A phenylalanine on a helix of the target, a PqqD family protein from Bacteroidota, lies where the framework and CDR2 of the starting nanobody close around the site.

Target sequence: MRLKRKLAISENGFIFDPTTGESFSTNNEGIEIIQLLNQQKSDEEIKKYFIENYDIDETGFERSYLDFVTTLRYFNLIEDEQN

Starting nanobody: QVKLEESGGGLVQAGGSLRLSCAASGRIFSNSILGWFRQTPGKERELVAAINVRFGFTHYADSVKGRFTISRDNAKSTVYLQMNSLKPEDTAVYYCAADRISRGDYYWGPGTQVTVSS

Co-folded model of the target and the binder:
């Protein structure tokens, strides 16, 4: 799983997909997840980063992370396989 | 187990505003993907707005950008759609939906009618 290439990602949480013309907004935590996916970090590395750097409930974060990835996949912002 | 119920629909003049509410019950609200869809007779449902609650991720259909705002109130387990500058083309049945993470299926409410007169 990896972030779709060519997305324009701003520091203020704006995301633009030039291949579809669609735009999206997310908060700072969402931007951090997206940046880590863009760096090709694994799900486990991303979860570890958040658990180590934020005072959060591990089980709640894991569920929220899966929901976020599902959102990204629904809007075609995630590529599942590289051929 | 999840029940969704829309309210706030009605008749409004063009240029007017309405606020739709979607009350959710039976699950952890704050971790769900929620959205508003609309449907006119003879057409498929179209996504109007979506929100991922935890990360504040939002998306709007081009036809409603700048006029509609999706928001939530976790204490009330409610998602709102503020609709401003309404047009006759916005006339539709509006449905609230919640995503079932593991299957990509949606839980749906029964819908609320919005009618915009010129």
């Amino acid at each position: 799983m990896r972030l779709k290439r060519k997305l324009a990602i701003s520091e203020n949480g704006f995301i633009f997909d030039p291949t579809t013309g669609e735009s999206f907004s997310t908060n700072n935590e969402g931007i951090e997840i997206i940046q880590l996916l863009n760096q090709q970090k694994s799900d486990e590395e991303i979860k570890k980063y958040f658990i180590e750097n934020y005072d959060i409930d591990e089980t709640g974060f894991e569920r929220s992370y899966l929901d976020f990835v599902t959102t990204l996949r629904y809007f075609n912002l995630i590529e599942d396989e590289q051929n | 187990q999840v029940k969704l119920e829309e309210s706030g629909g009605g008749l409004v003049q063009a240029g007017g505003s309405l606020r739709l509410s979607c009350a959710a019950s039976g699950r952890i609200f704050s971790n769900s993907i929620l959205g508003w869809f609309r449907q006119t007779p003879g057409k498929e449902r179209e996504l109007v707005a979506a929100i991922n609650v935890r990360f504040g991720f939002t998306h709007y259909a081009d036809s409603v950008k700048g006029r509609f705002t999706i928001s939530r109130d976790n204490a009330k387990s409610t998602v709102y759609l503020q609709m401003n500058s309404l047009k006759p083309e916005d006339t539709a049945v509006y449905y609230c939906a919640a995503d079932r993470i593991s299957r990509g299926d949606y839980y749906w409410g029964p819908g609320t009618q919005v009618t915009v007169s010129s």

That residue, target F75, belongs to a hydrophobic patch bordered by a strand and by the acidic E29 and D67. Numbering runs sequentially along each chain and follows no antibody scheme. All structures and outcomes described here are computed, and none comes from an experiment. Each variant carries binder mutations and is compared with the parent, the best design so far.

## Variant 1: position 59

H59->K replaces a CDR2 histidine that rests against target E22, F24 and F75 and hydrogen-bonds to the S23 backbone. Predicted binding is reduced. No reliable pose emerges, but a flexible lysine plausibly fits this aromatic surface less well than a flat ring.

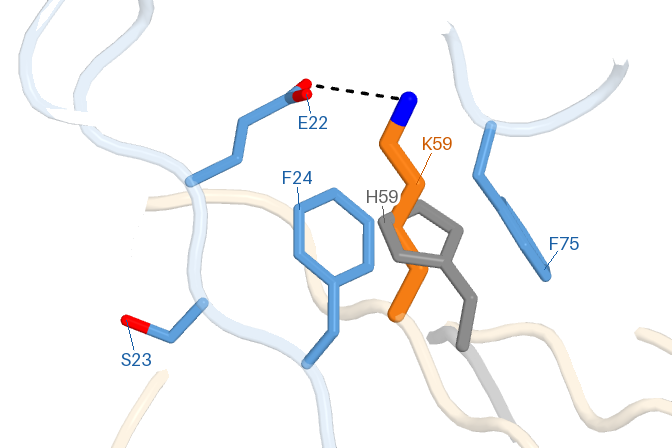
H59->K is shown with the old side chain gray, the new one orange, and target E22, S23, F24 and F75 blue. Here and below, any dashes link polar atoms that lie close in one sampled model; the discussion ignores those that don't recur across predictions.

## Variant 2: positions 31, 54 and 58

N31->I, R54->P and T58->I change residues that respectively hydrogen-bond to target S64, form a salt bridge with E29 and pair with the S25 backbone. The result is a predicted loss. The binder cannot be placed with confidence; proline removes a charge and may distort CDR2, although its effect is not isolated.

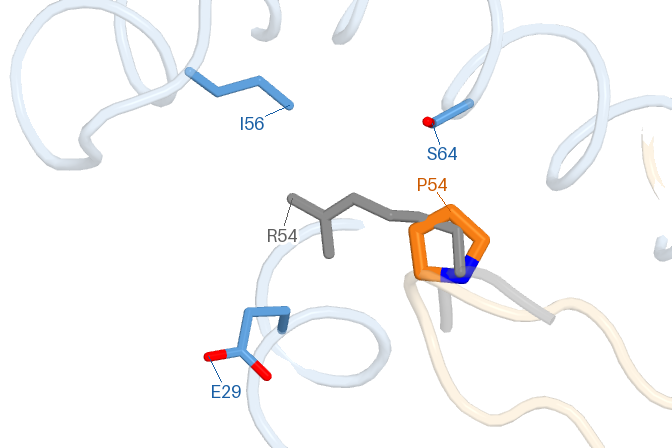
R54->P is shown with target E29, I56 and S64.

## Variant 3: positions 28, 32 and 55

I28->G and S32->A alter CDR1 residues with little target contact, while F55->L replaces a CDR2 ring lodged among target E29, G30, I33, S64 and F68. Predicted affinity is lower. The pose is uncertain, and either the missing ring or a looser CDR1 could contribute.

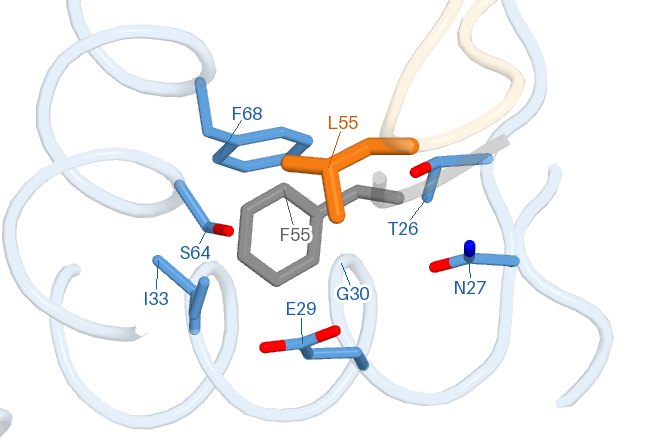
F55->L appears among target E29, G30, I33, S64 and F68.

## Variant 4: positions 28, 31 and 55

F55->L recurs in that pocket, now with I28->L outside the interface and N31->D at the hydrogen bond to target S64. This too is a poorer predicted binder. It has no dependable pose, and the shared F55->L is a suspect, though unproven.

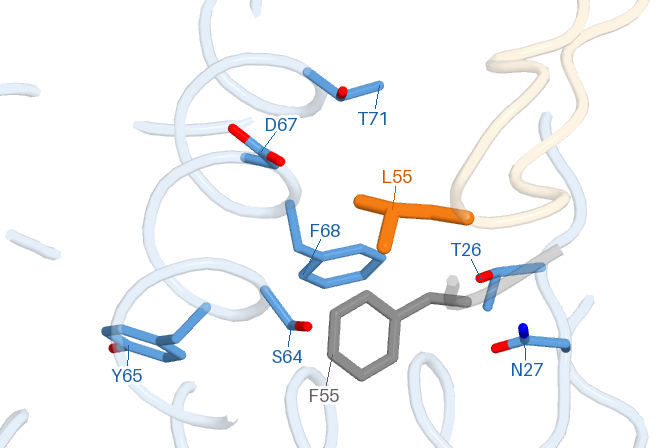
F55->L is drawn with target T26, N27, S64 and F68.

## Variant 5: position 101

I101->V shortens a CDR3 side chain lying against target D67. Predicted binding is essentially unchanged, and the parent stays. Valine touches target T70 instead, perhaps an even trade, while binder R27 approaches the like-charged target R63.

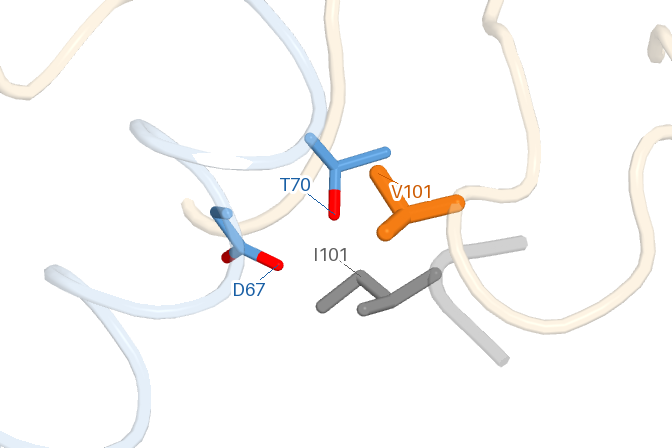
I101->V is shown beside target D67 and T70.

## Variant 6: position 52

N52->L replaces the CDR2 amide that hydrogen-bonds to target T71. Predicted affinity is about the same, so the mutation is not kept. Leucine leans on target D67 and F68, and this packing may offset the lost bond.

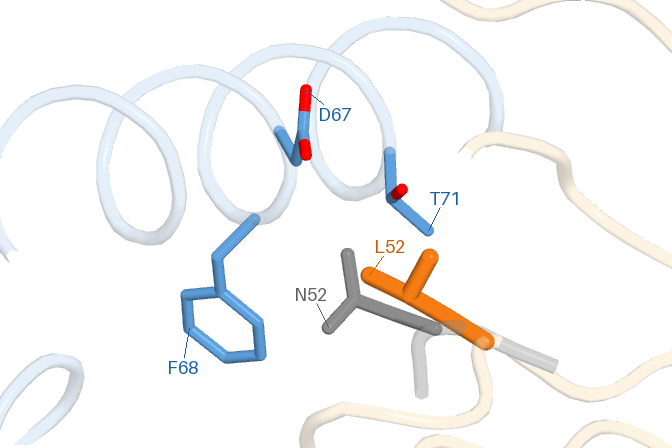
N52->L appears with target D67, F68 and T71.

## Variant 7: position 57

F57->V shrinks a CDR2 residue surrounded by target F24, T26, F68, T71, L72, F75 and L77. The variant is inferior by the score. No convincing complex is modelled, probably because valine is too short to fill this hydrophobic hollow.

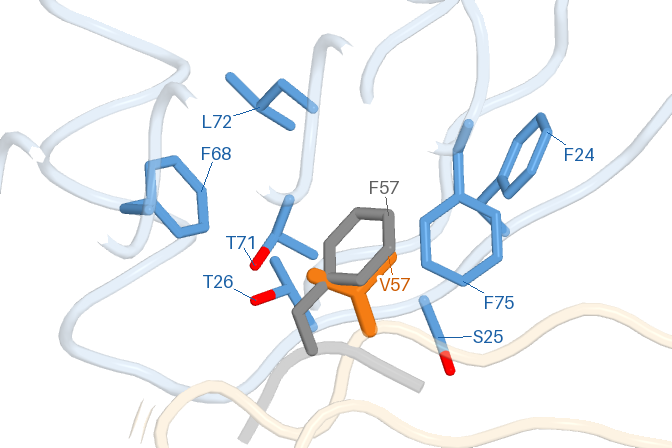
F57->V is shown among target F24, F68, T71, L72 and F75.

## Variant 8: position 56

G56->D adds an acidic side chain between the CDR2 phenylalanines, where glycine only grazes target S25, T26 and N27. The predicted gain is large, and this variant becomes the parent. The contacts do not explain it: aspartate touches the same residues just as lightly, and binder I101 loses its packing against target D67. One possibility is that replacing glycine steadies the loop.

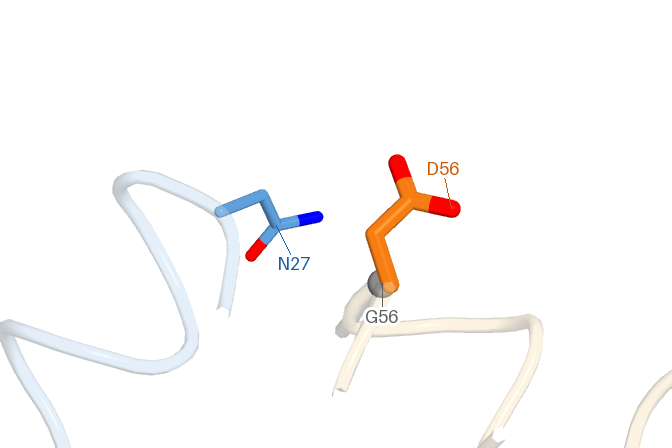
G56->D is drawn beside target N27.

## Variant 9: positions 31, 33 and 52

N31->W, I33->Y and N52->T face a target helix, where binder N31 brushes S64 and D67 and the other two contact T71. Predicted binding is greatly reduced. Binder T52 meets target T71 without a hydrogen bond, and the new rings make little contact. Binder F55 loses a backbone hydrogen bond to target N27 and F57 leaves T26, suggesting that CDR2 is displaced.

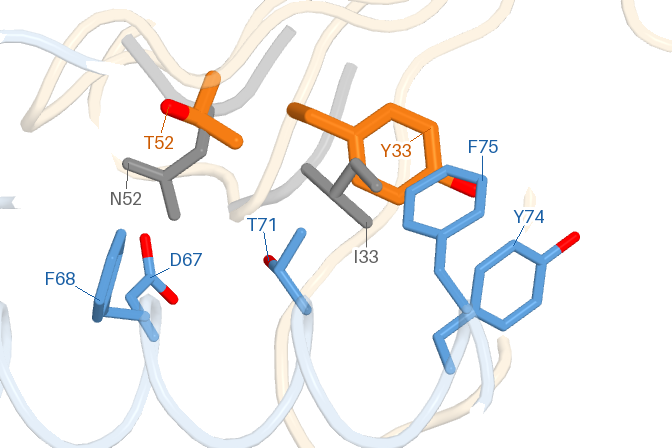
N52->T and I33->Y appear with target D67, F68, T71, Y74 and F75.

## Variant 10: positions 33, 55 and 59

I33->Y, F55->H and H59->Y change residues resting on target T71, F68 and F24, respectively, among others. Predicted affinity is much lower. Without a trustworthy pose, added bulk and a more polar pocket residue remain inseparable explanations.

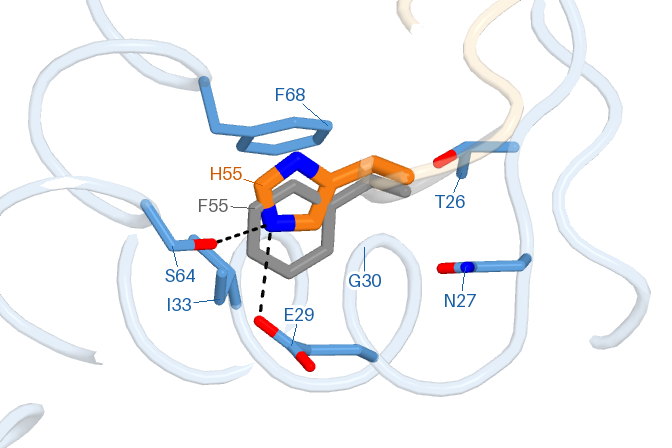
F55->H is shown among target E29, G30, I33, S64 and F68.

## Variant 11: position 31

N31->I alone replaces the asparagine that skims target S64 and D67. It yields a poorer predicted binder. Isoleucine finds no steady contact, although binder S32 now meets target D67; a hydrophobic group may be ill suited to this polar edge.

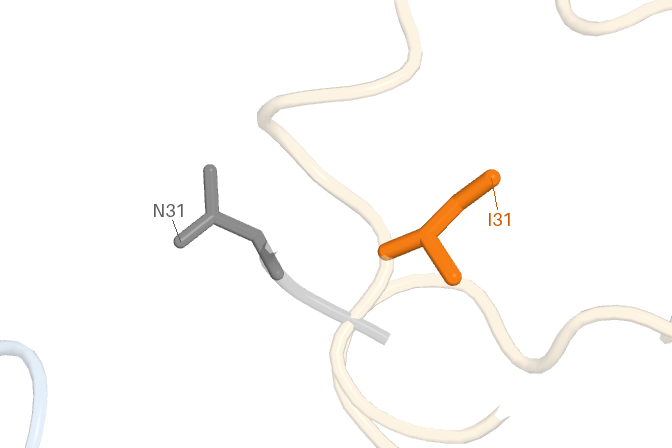
N31->I is shown with the old binder laid onto the new pose, and no target residue is near enough to draw.

## Variant 12: positions 33, 55 and 56

I33->F enlarges the residue on target T71, F55->L removes the ring beside F68, and D56->E lengthens the acid near N27. A large predicted loss follows. The pose is unresolved and the cause unassigned, though every variant carrying F55->L has fallen below its parent.

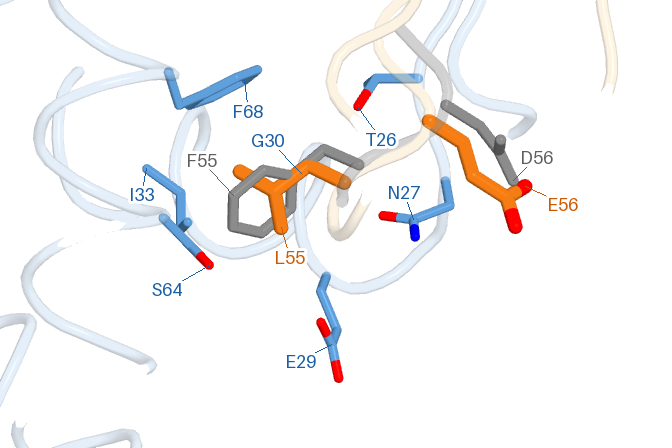
F55->L and D56->E appear with target T26, N27, E29, I33 and F68.

## Variant 13: position 55

F55->T, with no accompanying mutation, puts a small polar residue where the ring meets target I33, S64 and F68. The variant is far inferior by the score. It has no reliable pose, and since threonine could offer the same backbone bonds, the ring itself probably matters.

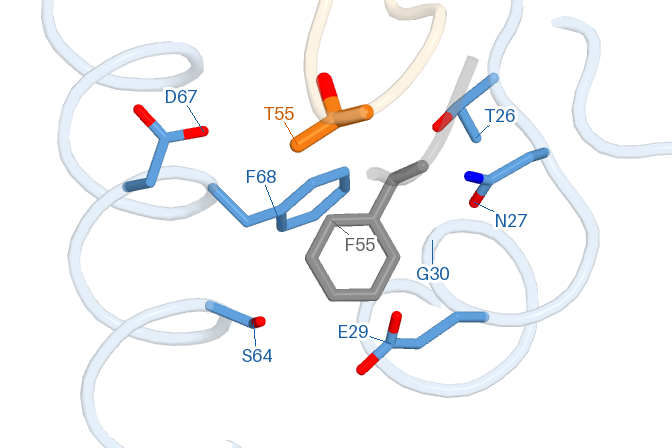
F55->T is drawn with target T26, N27, S64 and F68.

## Variant 14: positions 31, 52 and 55

N31->E, N52->H and F55->H alter the light contact with target D67, the hydrogen bond to T71 and the pocket beside F68. Predicted binding is reduced. Binder H55 hydrogen-bonds to target S64 but no longer reaches I33, binder H52 rests on target T71, and E31 has no steady partner. Binder R54 shifts its salt bridge from target E29 to D67 and binder L47 leaves target F75, suggesting a less favorable seating.

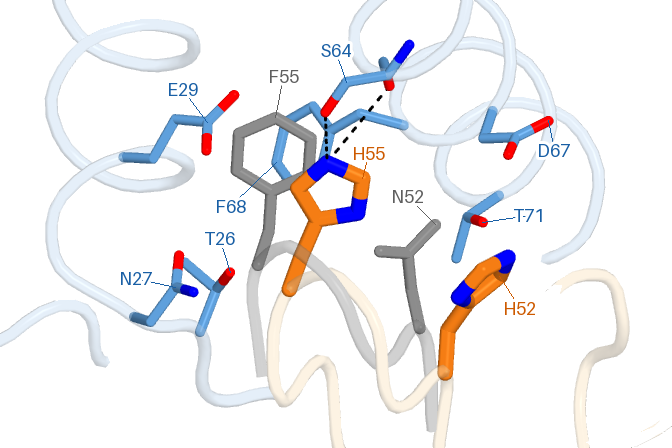
F55->H and N52->H appear with target N27, S64, D67, F68 and T71.

## Variant 15: position 52

N52->Y puts a large ring in place of the amide bonded to target T71. Predicted affinity is lower. Tyrosine meets target D67 and F68, as leucine did, but binder F55 loses a backbone hydrogen bond to target N27. The extra bulk may shift CDR2, outweighing new hydrogen bonds from binder K65 and S102 to target G21 and D67.

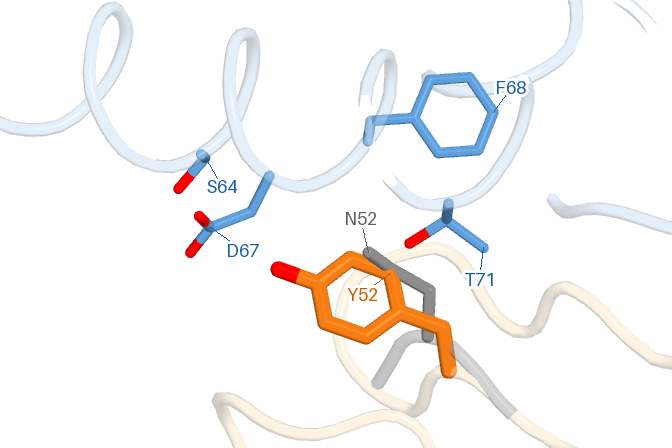
N52->Y is shown with target S64, D67, F68 and T71.

## Variant 16: positions 31, 58 and 101

N31->R, T58->I and I101->L change residues that respectively brush target S64 and D67, pair with the S25 backbone and graze T70. Predicted binding is improved, and all three pass into the new parent. Binder R31 forms a salt bridge with target D67, L101 lies against D67 and T70, and I58 preserves the strand pairing, although F55 leaves target G30. Charge complementarity and added packing may both help, but neither is isolated.

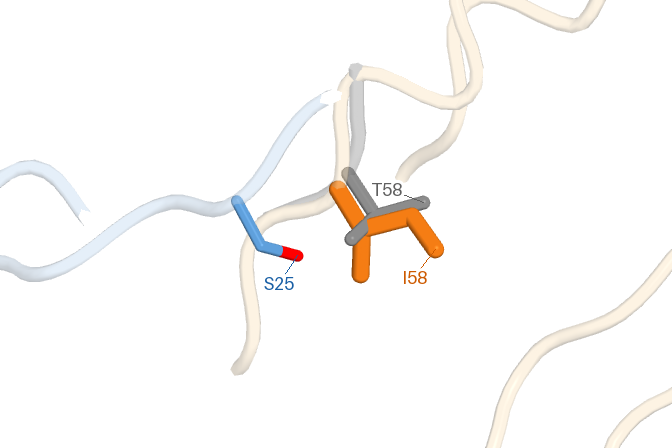
T58->I is drawn beside target S25.

## Variant 17: position 102

S102->R lengthens a CDR3 residue that touches target L66. It brings a predicted gain and is kept. Arginine lies along target L66 and T70, hydrogen-bonds to the R63 backbone and forms a salt bridge with D67. Its long stem and charged tip appear to suit this partly hydrophobic, partly acidic helix face.

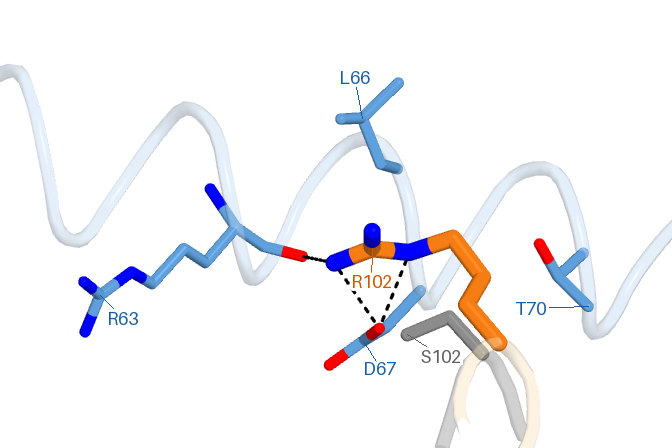
S102->R is shown with target R63, L66, D67 and T70.

## The resulting interface

Variant 17 is the best design overall, with much higher predicted affinity than the start. It carries N31->R, G56->D, T58->I, I101->L and S102->R.

Final sequence: QVKLEESGGGLVQAGGSLRLSCAASGRIFSRSILGWFRQTPGKERELVAAINVRFDFIHYADSVKGRFTISRDNAKSTVYLQMNSLKPEDTAVYYCAADRLRRGDYYWGPGTQVTVSS

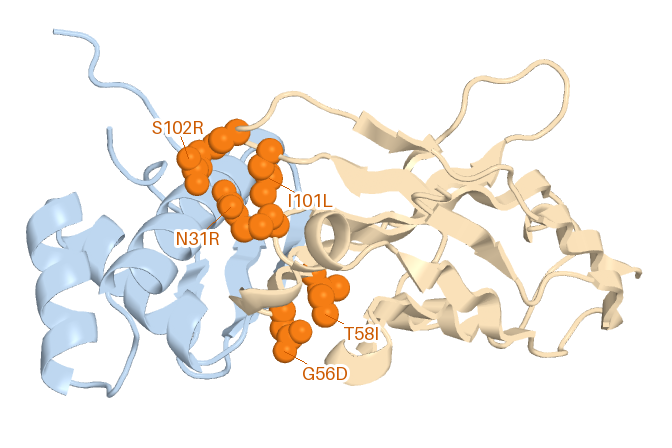
The whole final complex shows the target in pale blue, the binder in pale orange and the side chains that differ from the start as orange spheres.

The predictions favor a binder anchored by CDR2, with F55 against target I33 and F68, F57 in the hollow lined by target F24, F68 and F75, and H59 alongside. Backbone hydrogen bonds from binder positions 55 and 58 to target N27 and S25 align this segment, and binder R54 pairs with target E29. Aspartate is strongly preferred to glycine at binder position 56, despite making little contact. Around target D67, the predictions favor arginine at binder position 102 and, on the evidence of a combined variant only, arginine at 31 and leucine at 101.

They disfavor smaller or more polar replacements for binder F55, valine at 57, lysine at 59 and isoleucine at 31. Position 52 accepts asparagine or leucine more readily than tyrosine. Aromatic residues at binder position 33 appear only in combinations with large predicted losses, so isoleucine remains the safer choice there.